Student: The target is a RidA family protein, and the site is a mostly helical surface where methionine, leucine and tyrosine lie among charged and polar side chains. How does a binder cover the greasy parts while satisfying the polar groups beside them?

The target sequence is MPESNHKVSWVTRGAGLLFTSVGPILPNGTVSTDSIEKQIMLTLSNLKSILEAAGSHCDNILQIVVYLREPGHVRTLDSIYPQYISSPFPNRSTVIVERMVVDDMKIKMVVTALVGDSSV

The starting design, a 94-residue minibinder, is DVRELRLSPEEEAEARRLFERVVSEAPDPRYQNAGSYRLVRAWRSEERGRESYAYAFSNPDASLDLLVEGDTLALFVVRAPPGAAGPLYVEVPR

Predicted starting complex, target first:
């Protein structure tokens, strides 16, 4: 993942837990300005990559908070989400917000996971 | 708005041609065995007059989504091969 613009860490750890926030960030470090579908797929793919690089896995996720710009985007997310996040699903809260800090960002996720391996 | 698709043989062949083209550009060769992937899902999404088509491809080691939107093709990792380097994102002109 590219360096954050806001003096924040991509991942932090403590007490057996891993904390991360992910968005639709392109490899060049900029936010995707494309469709909600592309932003969802990019965000979920980034999430998997961040967890795996930290020695964890999507199966280790305990909680996800999802921020979306529009209520209709929830259905789009729910259609794609199960490809990346398997049952049993983590605790999840989905919130509709008027704006995100970056104007073109349509989705952001805040994720708490166990620190551990993906072998189990 | 997302709609599941049932592809004709011609549509599936075209999706596979696009997938094979994009996966050939993956920097880590562990992703590239394109002939080993099978199509497991296809769907269409529409948002504000924009259409996109997405295709999920899988083999024993990896699962990748191809997104076709406007003039671009993008590839996303759903499940990475064991030991594969870094995130995979590939985007090419259609």

Tutor: We can compare each variant with the running best, carrying mutations forward only when they improve on it. All structures and outcomes here come from computation, and none from experiment.

Student: The first variant combines Ser45Leu, Val78Ile and Arg79His. Binder Ser45, on strand 2, hydrogen-bonds to target Glu37. On strand 5, Val78 rests against target Tyr84 and makes a backbone hydrogen bond to target Lys48, which Arg79 grazes. Does this weaken or strengthen the predicted association?

Tutor: It weakens it greatly, and the binder can no longer be modelled in a reliable position. Leucine cannot keep serine's hydrogen bond, which may contribute, but the three effects cannot be separated.

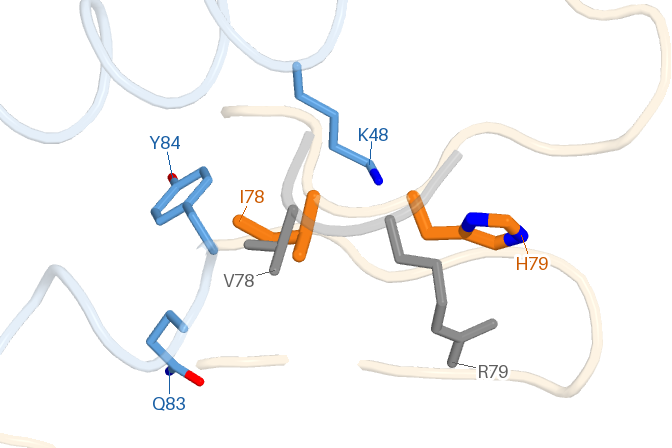
Val78Ile and Arg79His near target Lys48, Gln83 and Tyr84, with old side chains gray, new ones orange and target residues blue. Here and below, any dashes link polar atoms that lie close in one sampled model; only those that persist from model to model count as bonds in the text.

Student: Binder Glu4, on strand 1, brushes target Ser79, and loop residue Ala80 brushes target Glu52. Describe the change in predicted affinity from Glu4Arg with Ala80Leu.

Tutor: Predicted affinity falls. Neither new residue holds a contact. Binder Leu88 gains contacts with target Ser45, Lys48 and Ser49, but hydrogen bonds from binder Arg41 to target Ser79 and from binder Val77 to target Ser45 disappear. The binder may be settling in a less favorable position.

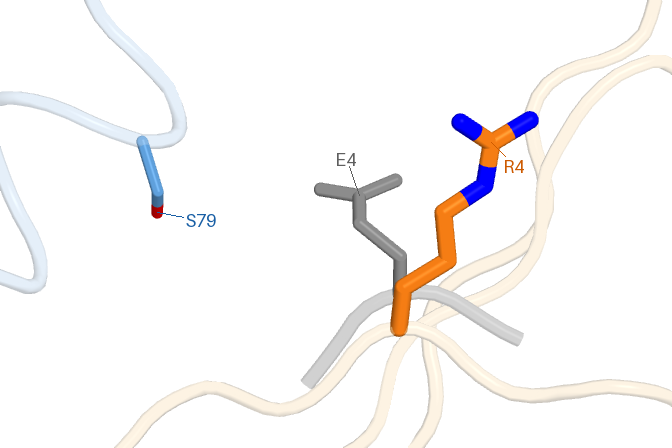
Glu4Arg beside target Ser79.

Student: Binder Trp43, on strand 2, hydrogen-bonds to target Glu37 and lies against target Gln83. Is Trp43Gln something I'd regret ordering?

Tutor: Probably; predicted binding gets much worse, with no dependable arrangement of the complex. Glutamine can still donate a hydrogen bond, so the indole's broad surface and reach are likely what is missed.

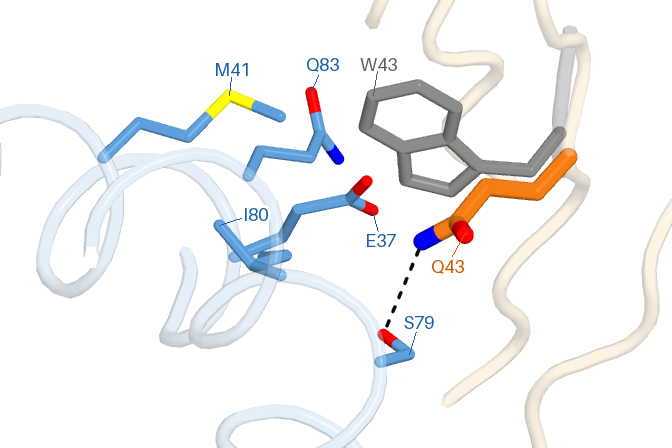
Trp43Gln among target Glu37, Met41, Ser79, Ile80 and Gln83.

Student: Binder Val77, on strand 5, hydrogen-bonds through its backbone to target Ser45. If Val77Ser were the only difference from the running best, would predicted binding remain the same?

Tutor: No, it is predicted to decrease. That backbone bond survives, but binder Arg41 loses its hydrogen bond to target Gln83. Valine favors strands more than serine does, so the sheet may become a poorer support for other contacts.

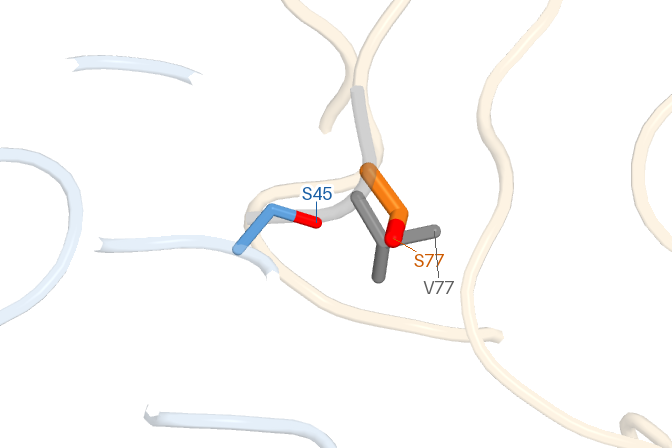
Val77Ser beside target Ser45.

Student: Binder Asp65, on strand 4, touches target Met41 and hydrogen-bonds to target Gln83. Is Asp65Tyr an improvement over the running best?

Tutor: No, it is predicted to be a large step backward, and the binder's placement becomes uncertain. A bulky ring probably cannot fit where the short carboxylate makes its bond.

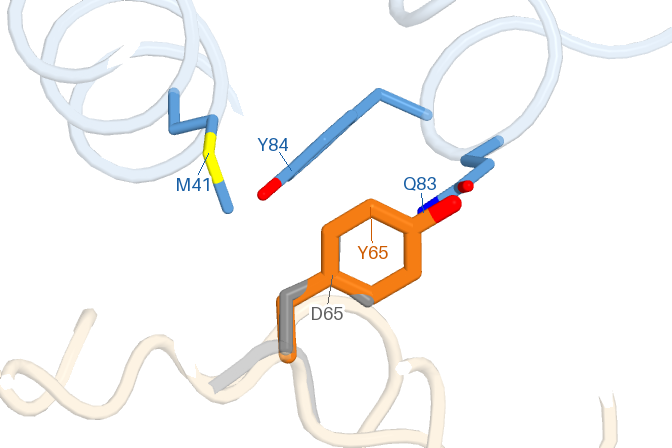
Asp65Tyr laid onto the earlier design's pose, with target Met41, Gln83 and Tyr84.

Student: Binder Arg41, on strand 2, hydrogen-bonds to target Gln83 and to both the backbone and side chain of target Ser79. What would you expect Arg41Lys to do to binding strength, if anything?

Tutor: I would expect it to weaken binding. Lysine only skims target Ser79, and binder Asp65 also loses its bond to target Gln83. Since the charge is preserved, the likely loss is arginine's branched guanidinium, which can reach several acceptors at once.

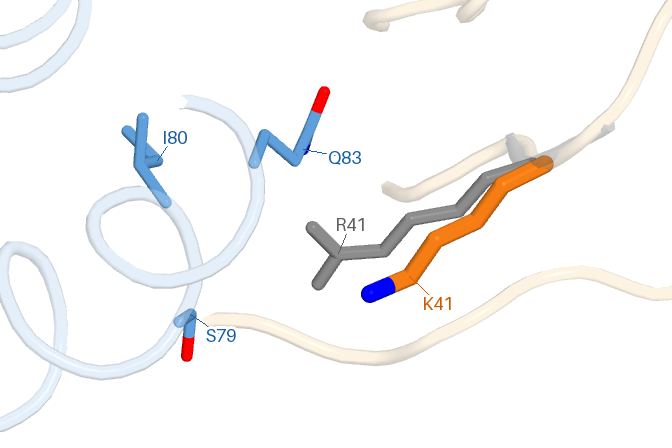
Arg41Lys near target Ser79, Ile80 and Gln83.

Student: Binder Leu67, on strand 4, nestles against target Glu37, Lys38 and Met41. Does Leu67Val weaken or strengthen the modelled association?

Tutor: It weakens it sharply, leaving no trustworthy model of the complex. Valine is also hydrophobic but shorter, and probably fills this space less well.

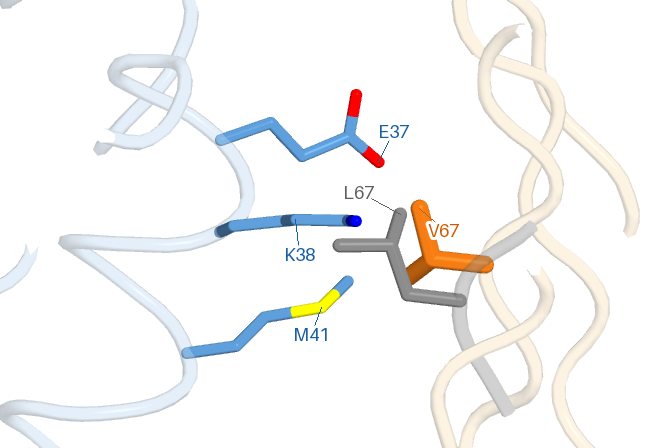
Leu67Val facing target Glu37, Lys38 and Met41.

Student: Binder Glu47, on strand 2, touches target Ile36, hydrogen-bonds to target His73 and sits near the like charge of target Glu70. Binder Phe76, on strand 5, covers target Met41 and Leu42. How does predicted affinity change with Glu47Asp and Phe76Tyr?

Tutor: Predicted affinity falls steeply, and the new contacts cannot be read reliably. Burying a hydroxyl against hydrophobic side chains could be costly, although this pair isolates neither mutation.

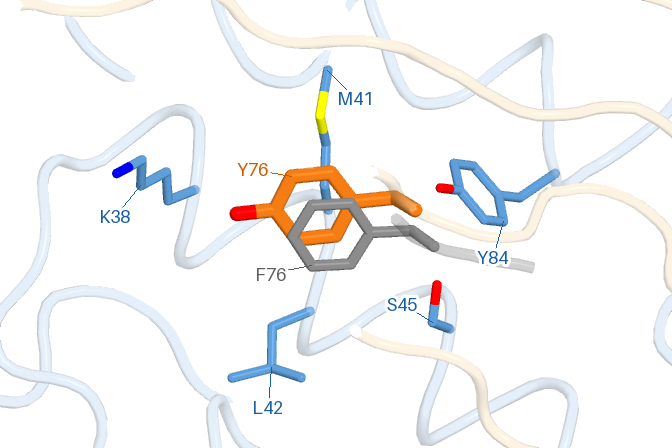
Phe76Tyr among target Lys38, Met41, Leu42, Ser45 and Tyr84.

Student: Binder Ala74, on strand 5, has no lasting contact with the target. Would I regret ordering Ala74Ser?

Tutor: No, it improves predicted binding, and this variant becomes the running best. The serine just reaches target Lys38, while binder Trp43 gains packing against target Met41. A small hydroxyl may suit the lysine's surroundings, though so light a contact hardly explains the gain by itself.

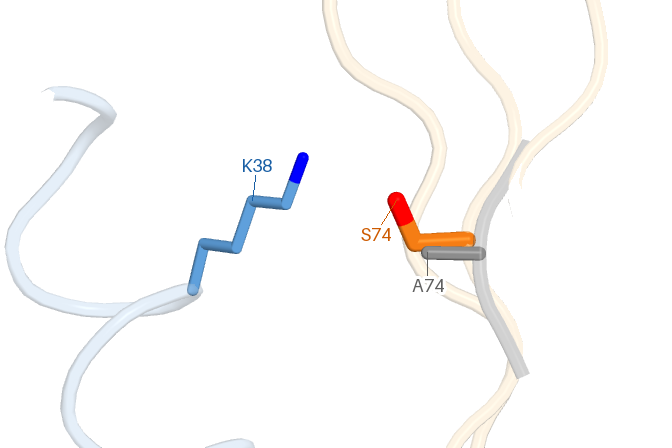
Ala74Ser beside target Lys38.

Student: Binder Arg6 sits in a loop without a persistent target contact. With Arg6Ala as the only difference, would predicted binding remain the same?

Tutor: Yes, it is predicted to stay about the same. Alanine finds no partner either, so the interface probably does not depend on this side chain. The mutation is not kept.

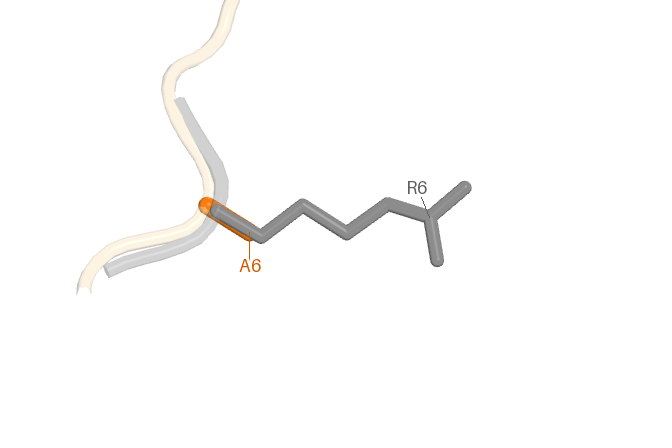
Arg6Ala, with no target residue close enough to draw.

Student: Binder Val2, on strand 1, lies against target Thr76 and Ser79, and binder Ser45 touches and hydrogen-bonds to target Glu37. In a binder loop, Tyr89 contacts target Leu26, Pro27, Lys38 and Leu42, also hydrogen-bonding to that lysine. Is combining Val2Asn, Ser45Lys and Tyr89Met an improvement?

Tutor: No, the prediction is a major step backward, without a convincing bound position. The variant removes a small hydrophobe, a compact hydroxyl and a well-surrounded aromatic ring together, and any of them could account for the loss.

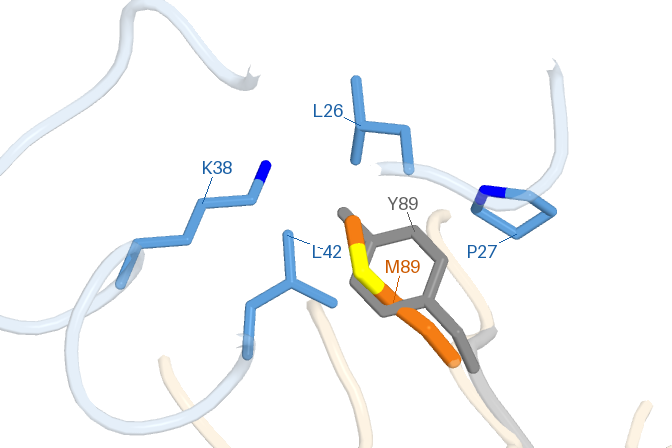
Tyr89Met laid onto the earlier design's pose, with target Leu26, Pro27, Lys38 and Leu42.

Student: Binder Ser24, in helix 1, makes no regular target contact. What would you expect Ser24Ala to do to binding strength?

Tutor: Probably nothing; the prediction is about level, so serine stays. Alanine generally suits helices, but here it adds no contact with the target.

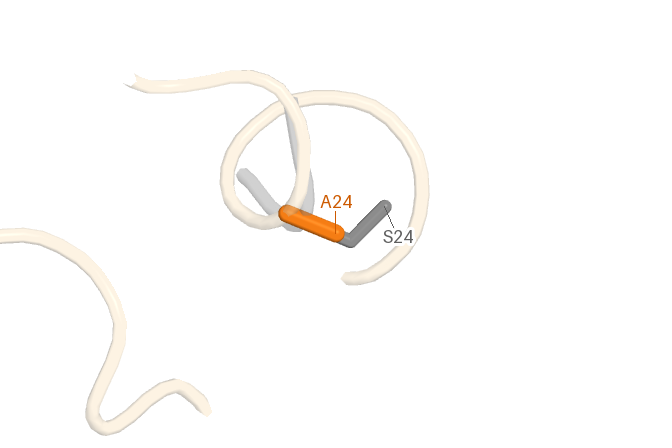
Ser24Ala, with no target residue within drawing range.

Student: Binder Arg41 still bonds to target Ser79 and Gln83, and the backbone of binder Val77 to target Ser45. Does Arg41Glu with Val77Ser weaken or strengthen the predicted association?

Tutor: It weakens it severely, and no clear binding mode is predicted. Val77Ser was already unfavorable alone. Glutamate cannot donate arginine's hydrogen bonds, which plausibly adds to the damage and agrees with the lysine result.

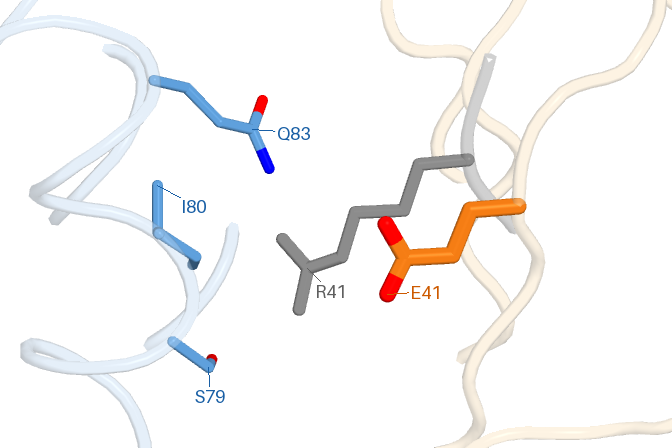
Arg41Glu near target Ser79, Ile80 and Gln83.

Student: Binder Arg48, in a loop, forms a salt bridge with target Glu70. Describe the change in predicted affinity from Arg48Glu.

Tutor: Predicted affinity holds roughly steady, and the running best keeps arginine. The bridge disappears and glutamate finds no stable partner. Perhaps the loop lets it turn toward water, which can compensate for a lost surface ion pair.

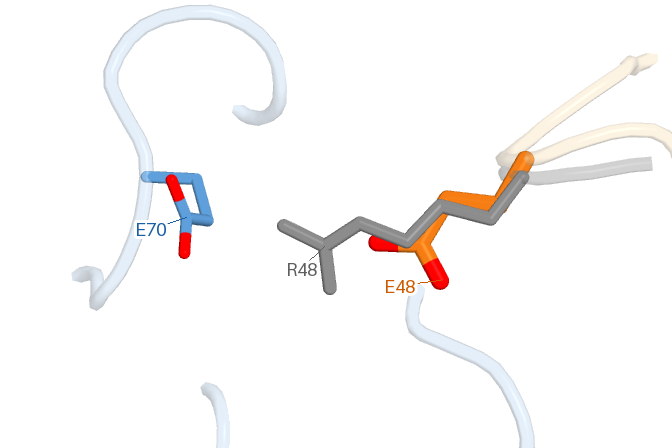
Arg48Glu beside target Glu70.

Student: Binder Phe76 still covers target Met41 and Leu42. Is Phe76Leu an order I'd regret?

Tutor: Probably; predicted binding gets far worse, and the complex has no well-defined geometry. Hydrophobicity alone seems insufficient. Taken with the tyrosine-containing variant, this suggests a preference for a flat, wholly nonpolar ring.

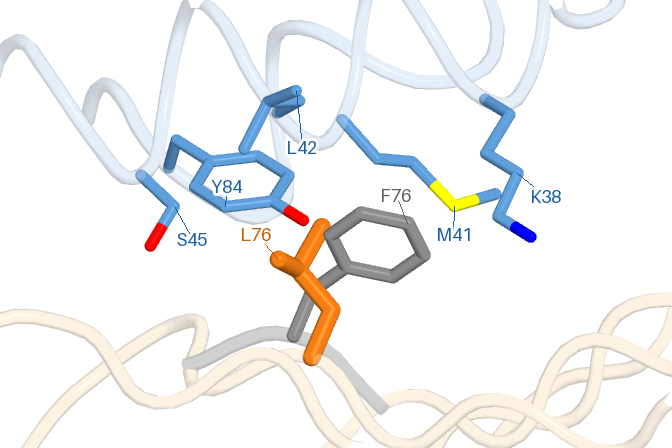
Phe76Leu among target Lys38, Met41, Leu42, Ser45 and Tyr84.

Student: Binder Glu47 hydrogen-bonds to target His73, while Asn59, on binder strand 3, has no consistent contact. Binder Val78 touches target Gln83 and Tyr84, with its backbone bonded to target Lys48. If Glu47Asp, Asn59Arg and Val78Ala were the only differences, would predicted binding remain the same?

Tutor: No, it is predicted to increase, and all three join Ala74Ser in the running best. Binder Asp47 keeps the histidine bond and contacts target Ile36, while Arg59 has no steady partner. Binder Ala78 retains valine's packing partners, although the backbone bonds from binder positions 77 and 78 are lost. Binder Asp65 now reaches target Tyr84, and binder Glu69 approaches the like charge of target Asp34.

Shorter side chains may let the sheet settle more snugly, but no single mutation can take the credit. Since aspartate is tolerated here, Phe76Tyr looks the likelier problem in the earlier pair.

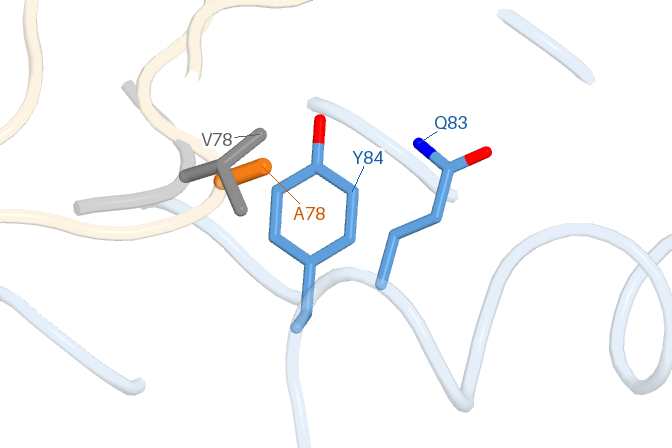
Val78Ala beside target Gln83 and Tyr84.

Student: In the binder's loops, Arg30 holds no target contact and Ala85 grazes target Glu52. Is Arg30Tyr with Ala85Pro an improvement over the running best?

Tutor: Yes, a predicted improvement, and both are carried forward. Neither new residue engages the target steadily, but binder Pro82 now lies against target His57, and the backbone of binder Gly83 hydrogen-bonds to target Glu52. Proline may stiffen that loop in a useful shape, though its effect cannot be separated from the tyrosine's.

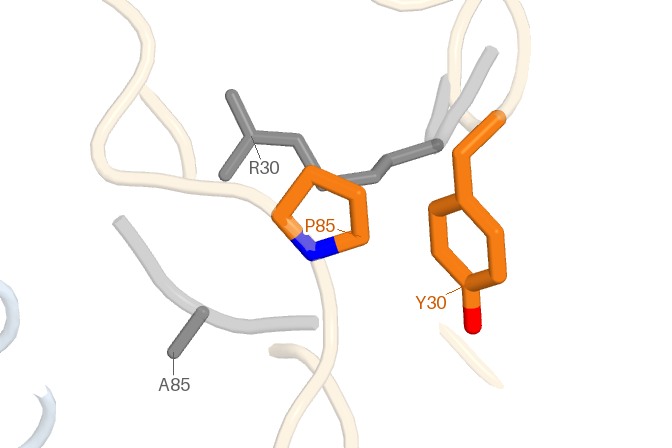
Ala85Pro and Arg30Tyr, with the old binder laid onto the new pose and no target residue close enough to draw.

Student: In this running best, binder Leu67 still meets target Glu37, Lys38 and Met41. What would you expect Leu67Val to do to binding here?

Tutor: I would expect it to weaken binding, so leucine stays. This time the complex is interpretable: valine keeps target Lys38 and Met41 but loses Glu37. Binder Glu69, Ser74 and Phe76 gain contacts with target Lys38, while binder Tyr89 loses its packing there. The rearrangement apparently cannot replace leucine's reach.

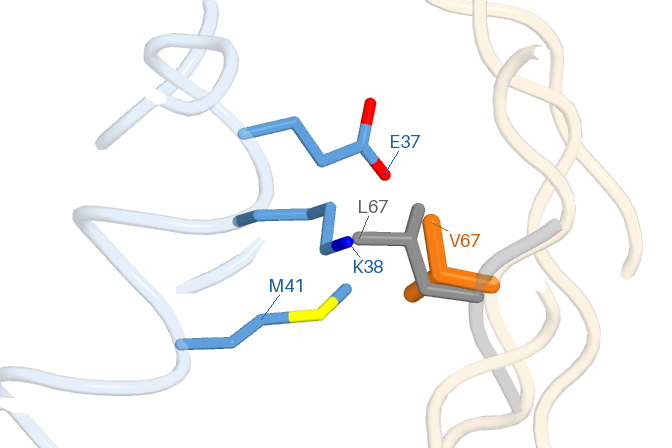
Leu67Val with target Glu37, Lys38 and Met41.

Student: Binder Ser45 bonds to target Glu37, and binder Ala78 touches target Gln83 and Tyr84. Arg50, on binder strand 3, hydrogen-bonds to the backbones of target Thr33 and Asp34 and lies along target Asp34 and Ser35, near the like charge of target Lys106. Do Ser45Tyr, Arg50Glu and Ala78Val together weaken or strengthen the predicted association?

Tutor: They weaken it greatly, and the modelled binder has no settled position. Earlier designs accommodated valine at 78, so crowding by tyrosine or loss of arginine's backbone bonds seems more likely, though neither is isolated.

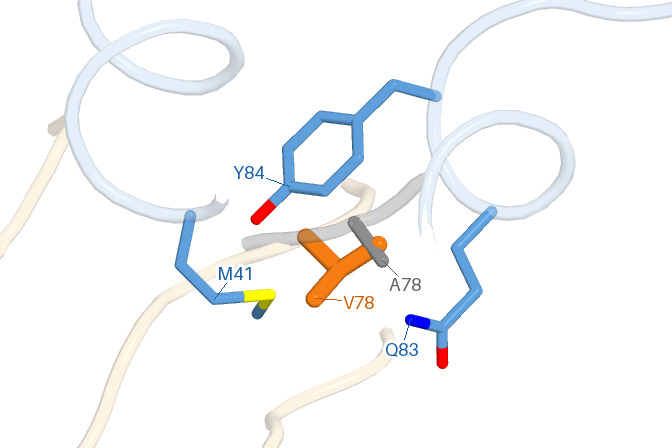
Ala78Val near target Met41, Gln83 and Tyr84.

Student: Which design is best overall?

Tutor: The one carrying Arg30Tyr, Glu47Asp, Asn59Arg, Ala74Ser, Val78Ala and Ala85Pro. It is predicted to bind far better than the start, with a confidently modelled interface.

Its sequence is DVRELRLSPEEEAEARRLFERVVSEAPDPYYQNAGSYRLVRAWRSEDRGRESYAYAFSRPDASLDLLVEGDTLSLFVARAPPGAPGPLYVEVPR

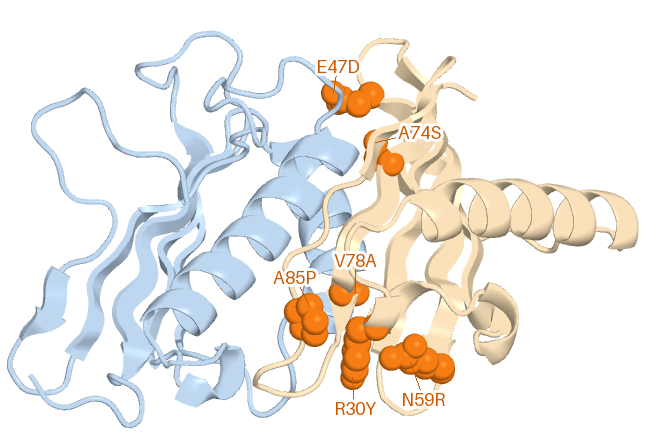
The whole final complex, with the target pale blue, the binder pale orange and side chains that differ from the start as orange spheres.

Student: What does this target want from a binder?

Tutor: The predictions favor closely fitted cover around target Met41 and Leu42: an indole at binder position 43, leucine's reach at 67 and a plain aromatic ring at 76. Beside these, they favor binder Arg41 donating hydrogen bonds to target Ser79 and Gln83, and compact binder Asp65 bonding to target Gln83 and Tyr84. Binder Val2, Ser45, Arg50 and Tyr89 also look worth keeping, although they change only in combinations.

The predicted gains come with a small hydroxyl at binder position 74 and, less separably, shorter side chains at 47 and 78 and a loop proline at 85. The salt bridge from binder Arg48 appears dispensable. The predictions argue against shrinking the central hydrophobic side chains, putting a bulky ring at binder position 65, replacing its strand-forming Val77 with serine, or assuming that any positive charge can stand in for its Arg41.